Side-chain substitutions in a minibinder against an ATP-cone domain-containing protein

A binding site on the outside of a pair of helices poses a problem of mixed chemistry: a partner must cover the exposed nonpolar groups while accommodating the polar ones beside them. On the target studied here, an ATP-cone domain-containing protein from Litoribrevibacter, the site combined isoleucine, leucine, methionine and cysteine with charged and hydrogen-bonding residues. The binder was a helical miniprotein of 93 residues. All structures and changes in binding were predicted by computation, and none was measured.

Target sequence: MNRTYKLIAEQGLPKFFLDGAQKYPFDAEKIFQDFYMLGKETREFKGRDASDLTNKALAIISSHKQQDAVGRSDVHNIITDLLYMCGYAKAAIFVKQRQQLQS

Starting binder sequence: MTMKEAEQTVEQIKQIAKKHLDPDEARAVVRSADDYARVVKTPGVTKQDILDAASRVAQAVNAARDKHPKTASELIDKTVALGLFHLQVPANQ

Folding the sequences together gives this model.
Amino acid sequence: MNRTYKLIAEQGLPKFFLDGAQKYPFDAEKIFQDFYMLGKETREFKGRDASDLTNKALAIISSHKQQDAVGRSDVHNIITDLLYMCGYAKAAIFVKQRQQLQS
Amino acid sequence: MTMKEAEQTVEQIKQIAKKHLDPDEARAVVRSADDYARVVKTPGVTKQDILDAASRVAQAVNAARDKHPKTASELIDKTVALGLFHLQVPANQ
């Protein structure tokens, strides 16, 4: 179980983050910083948990990539669902509301 | 996917909780895990229903995280697997 998650992450990450027709460099550190801030703002989790969330998110993102790229909406859905599945309901709502305001 | 794999994971969660958590915590986790098993077998179950049920398991596990951090972490990993099961369910039929 845990080894499968780690193995998926080791198979490689996308090179690009897609937002419509635009490609941006994929940045795993930014994903970690987002989780870190979410945990602090909601008081639901701490830095070690943010690292664990990041690793889980990267593994799921790796399985959804197409030609070294992953879509912005896919990443947002993965992050939202992962937070929810880990029981961090406030953080999941916060991310979902942020996505809706940006659309 | 299999429903069998999801049922096996539910049983693993229950066994780990009974063995390592305080009795009140273990009962809450077992109850939520049994609820997940019932939900995924319900005809017409939606992807959101599965995510909701997995989230309730995670919330029960997180109540024990302060006292049992290693056990809670292991249970959360298994609970995430239960939540990801929704990807195996086709659009609502």

Each candidate was made from, and compared with, the best design so far, termed the template. The starting binder was the initial template.

The first candidate carried E25D in helix 2, where binder Glu25 had no stable contact with the target. The modelled interface deteriorated, and the mutation was discarded. The candidate could not be placed reliably on the target. Aspartate generally suits helices less well than glutamate, but the contacts themselves offered no explanation.

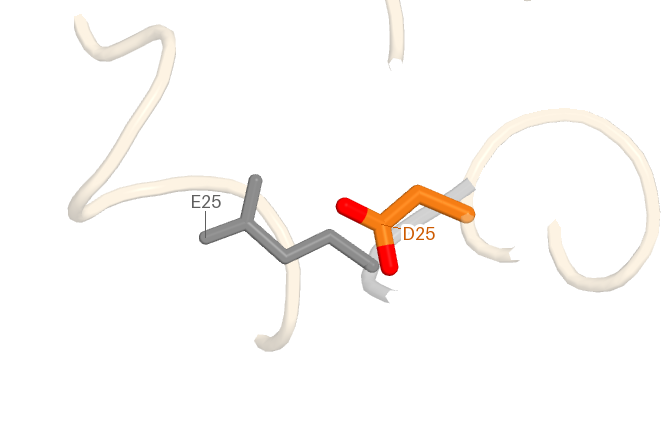
The E25D site, with no target residue near enough to draw; close-ups show the old side chain in gray, the new one in orange and target residues in blue. Dashes in these pictures mark polar contacts in a single prediction; some don't hold up in repeat predictions, and the text doesn't count them.

V80G removed the side chain of binder Val80, which lay in helix 4 against target Lys56, Leu82 and Met85. The predicted effect was negative, so valine was retained. No dependable binding mode emerged. Glycine probably left this largely nonpolar patch uncovered and may also have loosened the helix.

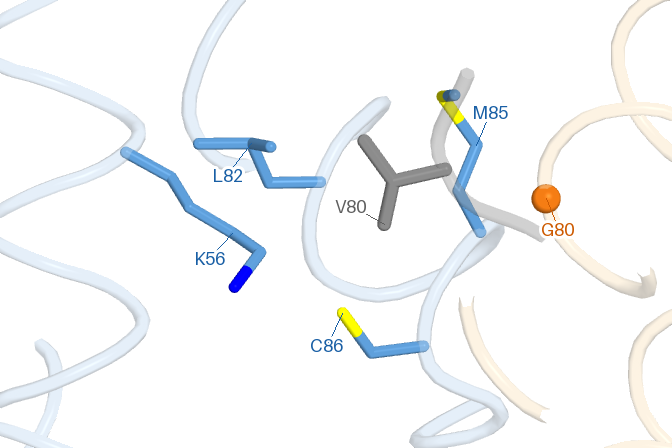
V80G with target Lys56, Leu82, Met85 and Cys86.

A81G altered the next binder residue, Ala81, which made no persistent target contact. It was predicted to be deleterious and was not kept. The binder's position became uncertain, possibly because glycine made helix 4 more flexible next to its contact residues.

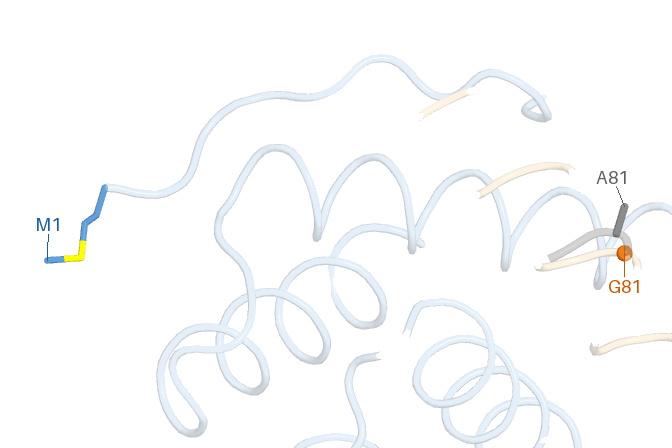
A81G with target Met1.

I76W put a large indole ring in place of binder Ile76, a helix 4 residue resting on target Cys86. The mutation was predicted to be damaging, and the template stood. No new contacts could be assigned with confidence. Tryptophan may have been too broad for a space that accommodated a compact aliphatic group.

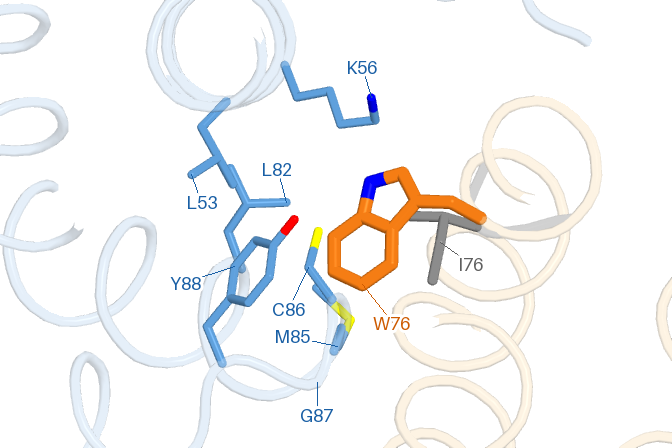
I76W superposed on the template's pose, with target residues including Leu53, Lys56, Cys86 and Tyr88.

G83F added an aromatic side chain to helix 4, where binder Gly83 only grazed target Met85. The modelled interface deteriorated, and glycine stayed. The complex was poorly defined. One interpretation was that the helix passed too close to the target here to admit a bulky group.

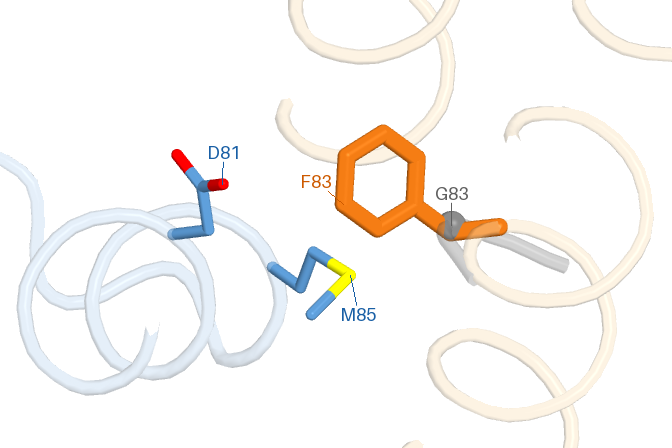
G83F superposed on the template's pose, beside target Asp81 and Met85.

R65I and H86R were introduced together. Binder Arg65, in helix 3, hydrogen-bonded to target Tyr88 and the backbone of target Glu44, while the binder's loop residue His86 brushed target Asp81. The pair had a negative predicted effect and was set aside. No reliable arrangement of the two chains was found. An isoleucine side chain could not have supplied arginine's hydrogen bonds, although H86R may also have contributed.

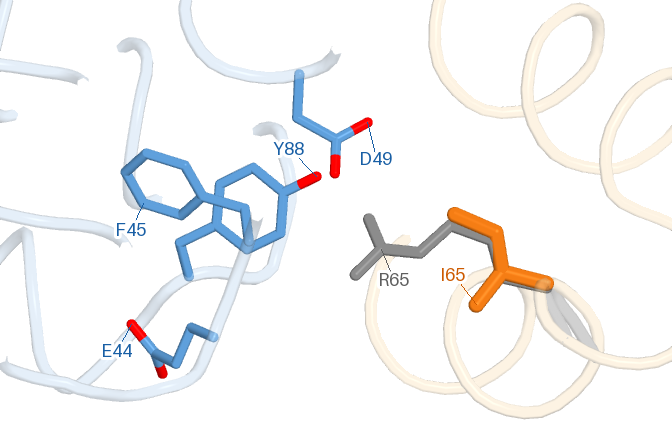
R65I overlaid on the template's pose, with target Glu44, Phe45, Asp49 and Tyr88.

A54L and G83L enlarged binder Ala54 in helix 3 and Gly83 in helix 4, each in marginal contact with target Met85. The combination was predicted to be deleterious, and neither mutation was kept. The binding geometry was unresolved. Although leucine is chemically compatible with methionine, the added volume may have crowded Met85. This agreed with G83F but left the separate effect of A54L unknown.

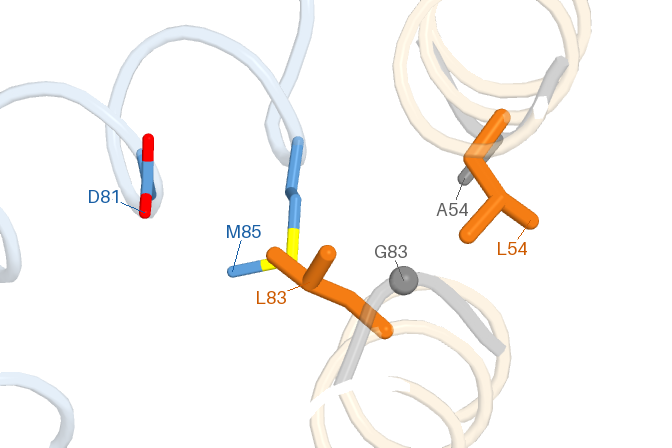
G83L and A54L overlaid on the template's pose, with target Asp81 and Met85.

S55I was paired with D77N. Binder Ser55, in helix 3, lay against target Tyr84 and hydrogen-bonded to its backbone, and binder Asp77, in helix 4, formed a salt bridge with target Lys56. The modelled interface deteriorated, leaving the template unchanged. The candidate had no trustworthy placement. Loss of the serine hydroxyl, added branching near Tyr84 or loss of the charge facing Lys56 could each have been responsible.

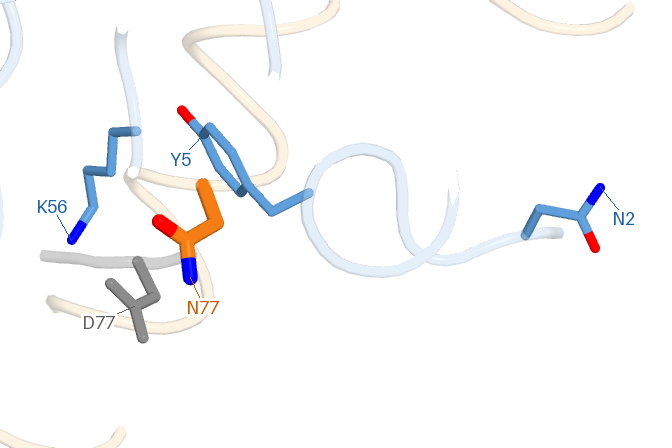
D77N with target Asn2, Tyr5 and Lys56.

V80A trimmed binder Val80 to a methyl group where it had met target Lys56, Leu82 and Met85. This was predicted to be damaging and was not adopted. Contacts for the alanine could not be established. Because alanine favors helices, the result suggested that lost nonpolar bulk mattered here, and that flexibility alone was unlikely to explain V80G.

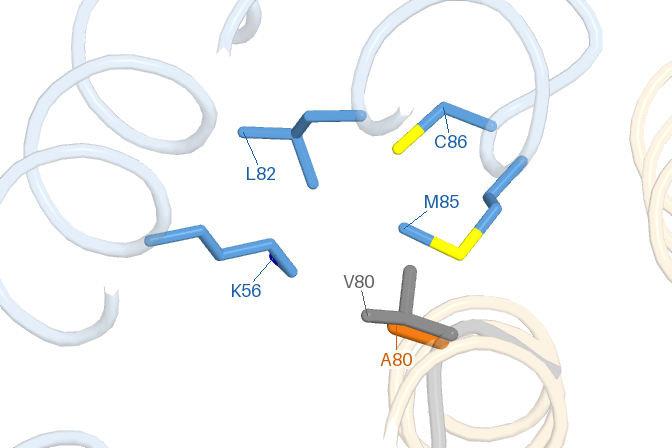
V80A superposed on the template's pose, with target Lys56, Leu82, Met85 and Cys86.

V80Q presented a longer, polar side chain to the same target residues. Its predicted effect was negative, and Val80 remained. The binder took up no well-defined position. Burying an amide against leucine and methionine would be costly without hydrogen-bond partners, so the substitutions so far pointed to a need for both sufficient size and nonpolar character.

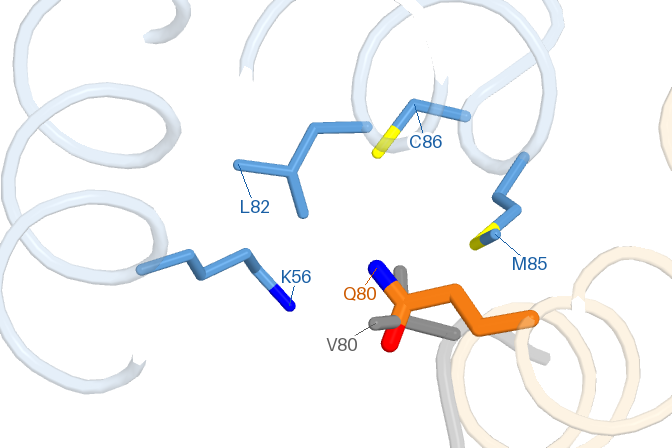
V80Q with target Lys56, Leu82, Met85 and Cys86.

L51M and D77E each preserved the chemical class of the original residue. Binder Leu51, in helix 3, contacted target Tyr84 and Met85, and binder Asp77 paired with target Lys56. Together the mutations were predicted to be deleterious, and both were dropped. The resulting complex was too uncertain to read. The longer glutamate may have misaligned the salt bridge, or the flexible methionine may have packed less well.

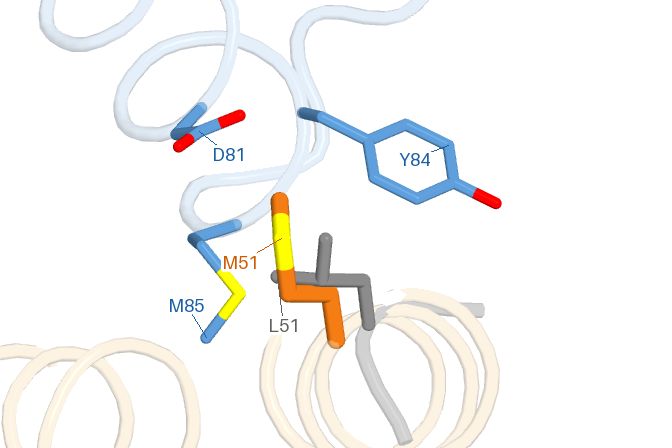
L51M with target Asp81, Tyr84 and Met85.

N62Y replaced binder Asn62, which reached from helix 3 to hydrogen-bond with the backbone of target Cys86. The modelled interface deteriorated, and asparagine was kept. No credible binding mode was obtained. A small amide can approach a backbone closely, whereas the long, rigid tyrosine probably could not reproduce that geometry.

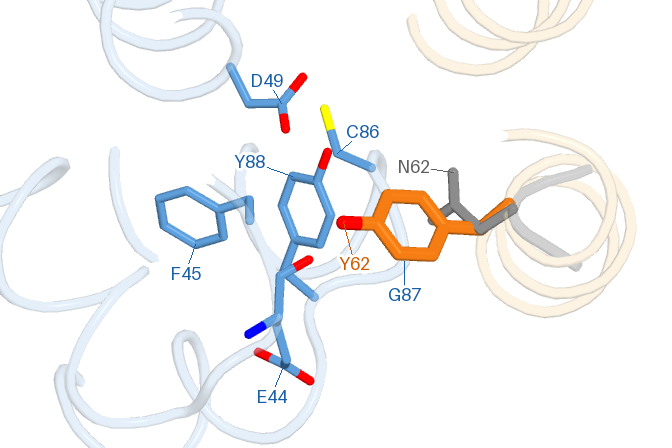
N62Y overlaid on the template's pose, with target residues including Phe45, Cys86, Gly87 and Tyr88.

S55L and V80W placed larger hydrophobic groups at binder Ser55, which faced target Tyr84, and binder Val80, which faced target Lys56, Leu82 and Met85. The pair was predicted to be damaging and was not carried forward. The binder's orientation was uncertain. Overfilling was plausible at either position, but neither mutation could be blamed individually.

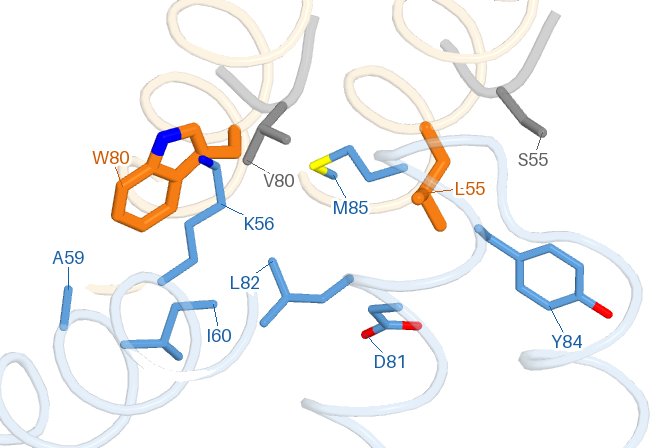
V80W and S55L with target residues including Lys56, Ile60, Leu82, Tyr84 and Met85.

D52N and S55N introduced amides on successive turns of helix 3. Binder Asp52 had hydrogen-bonded to target Tyr84, while binder Ser55 had touched that tyrosine and bonded to its backbone. The modelled interface improved greatly, and this candidate became the template.

Neither hydrogen bond survived: Asn52 had no stable target contact, and Asn55 simply rested against Tyr84. The binder shifted on the target, and its Leu51 lost contact with target Tyr84 and Met85. In exchange, binder Ala58 packed against target Met85, binder Asn62 hydrogen-bonded to the Met85 backbone, and binder Val80 reached target Ile60. The gain therefore probably came from a better seating of helices 3 and 4 as a whole. Removal of the charge at position 52, the larger polar group at position 55, or both could have prompted the shift.

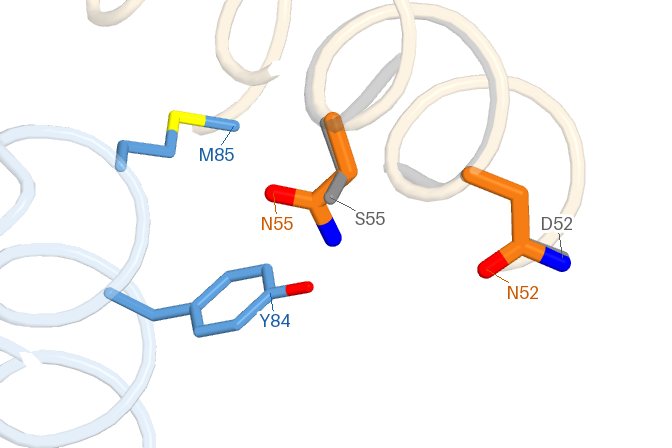
S55N and D52N with target Tyr84 and Met85, the earlier binder being superposed on this candidate's pose.

S73D added a negative charge to helix 4, where binder Ser73 had no regular partner on the target. The mutation was predicted to be beneficial and joined D52N and S55N in the template. Asp73 had no regular partner either, so direct contacts did not explain the gain. A longer-range electrostatic effect was possible, as was stabilization of the helix, since acidic residues tend to be favored near a helix's amino end.

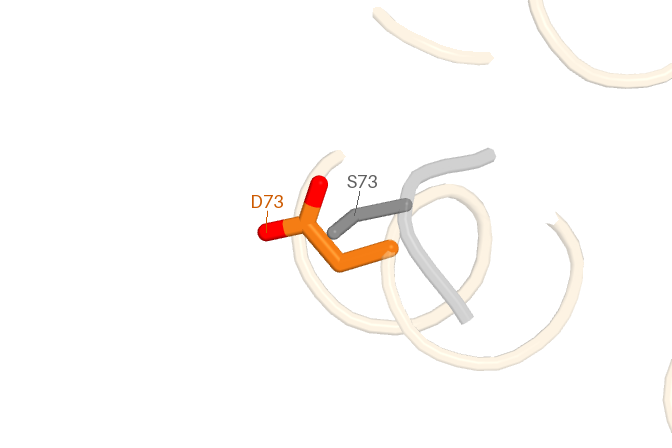
S73D, with no target residue near enough to draw.

A63K introduced a long, positively charged side chain at binder Ala63, a helix 3 residue without sustained target contact. The predicted effect was strongly negative, and alanine was retained. The binder could no longer be positioned with confidence. No contact of Ala63 accounted for this, though lysine may have disturbed the binder's own packing beside Asn62.

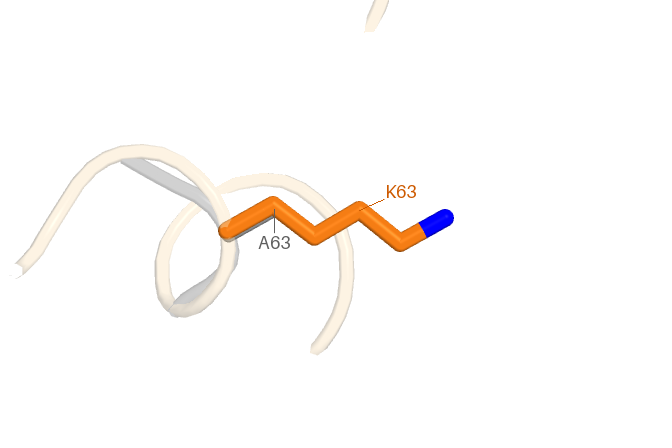
A63K superposed on the template's pose, with no target residue within drawing range.

D22E and S32N changed binder Asp22, in a loop, and Ser32, in helix 2, neither of which engaged the target consistently. The pair was predicted to be roughly neutral, and the template was left as it was. Glu22 and Asn32 likewise formed no lasting contacts, consistent with modest polar exchanges away from the binding face.

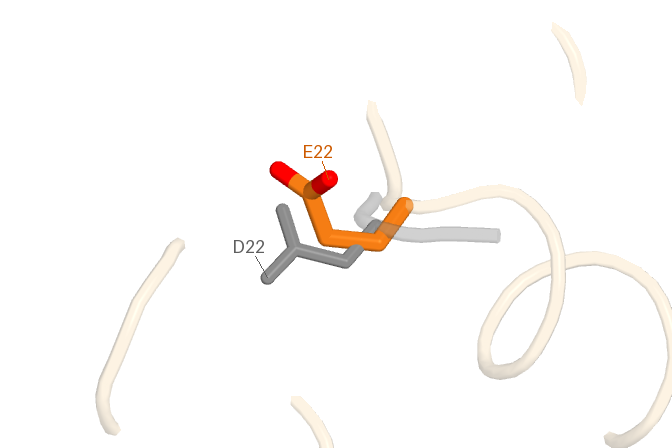
D22E, with no target residue close enough to appear.

T2S removed a methyl group from binder Thr2, which lay in the amino-terminal loop and had no stable target contact. The modelled interface deteriorated sharply, and the mutation was rejected. Ser2 did not engage the target either, yet hydrogen bonds were lost elsewhere: from binder Gln59 to target Tyr84, and from the backbone of binder His86 to target Ser63 and His64. Those losses may have underlain the decline, but how so small a change produced them was unclear.

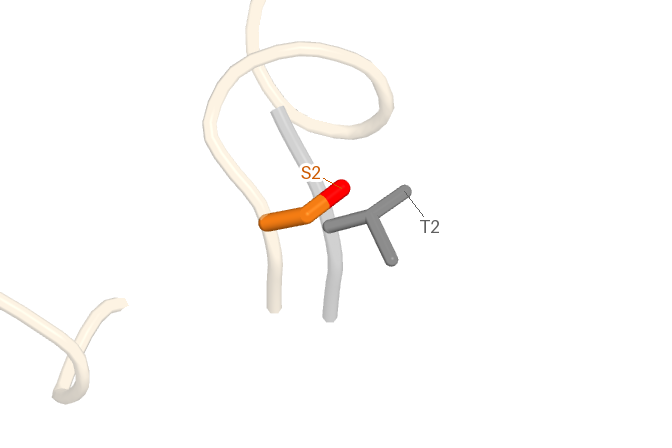
T2S, with no target residue near enough to be shown.

The best design overall carried D52N, S55N and S73D. Its interface was predicted with confidence and was greatly improved over the modelled interface of the starting binder.

Final binder sequence: MTMKEAEQTVEQIKQIAKKHLDPDEARAVVRSADDYARVVKTPGVTKQDILNAANRVAQAVNAARDKHPKTADELIDKTVALGLFHLQVPANQ

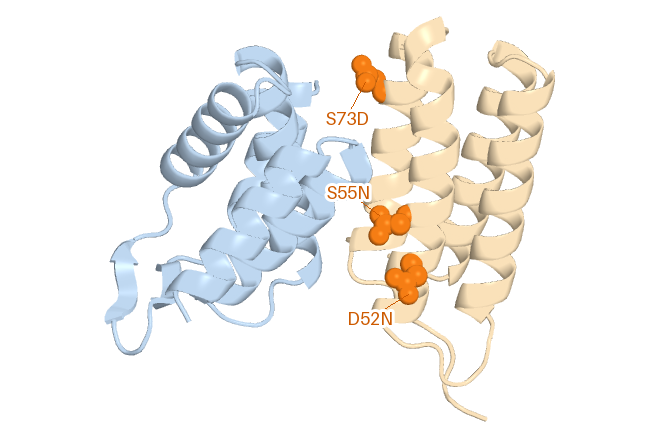
The whole final complex, with the target in pale blue, the binder in pale orange and the side chains that differ from the start as orange spheres.

Taken together, the predictions favored a binder that covered target Ile60, Leu82, Met85 and Cys86 with aliphatic side chains of small to moderate size. In the final model, binder Val80 and Leu84 both lay against target Ile60, Leu82 and Met85, binder Ala58 met target Met85, and binder Ile76 covered target Cys86. Binder Phe85 extended this surface to target Ala59, Ile60 and Ser63. The evidence was fullest at binder position 80, where valine was preferred to glycine, alanine and glutamine. Positions 58, 84 and 85 were never varied, so their roles rested on the modelled structure alone.

Around this center, the predictions favored polar residues. Binder Asn55 and Gln59 engaged target Tyr84 by packing and hydrogen bonding, respectively, binder Asn62 bonded to the backbone of target Met85, and binder Asp77 paired with target Lys56. The backbone of binder Leu84 bonded to target His64, and that of binder His86 to target Ser63 and His64. Asparagines at binder positions 52 and 55 were favored as a pair, and aspartate was favored at position 73 despite lacking a steady contact.

The predictions disfavored bulky aromatic residues at binder positions 62, 76 and 83, and smaller or polar residues at position 80. Hydrophobic residues at position 55 and replacements of Asp77 also appeared best avoided, although these were examined only alongside other mutations. Positions outside the contact surface were not automatically free to vary, since E25D, A81G and especially A63K and T2S were all predicted to be damaging.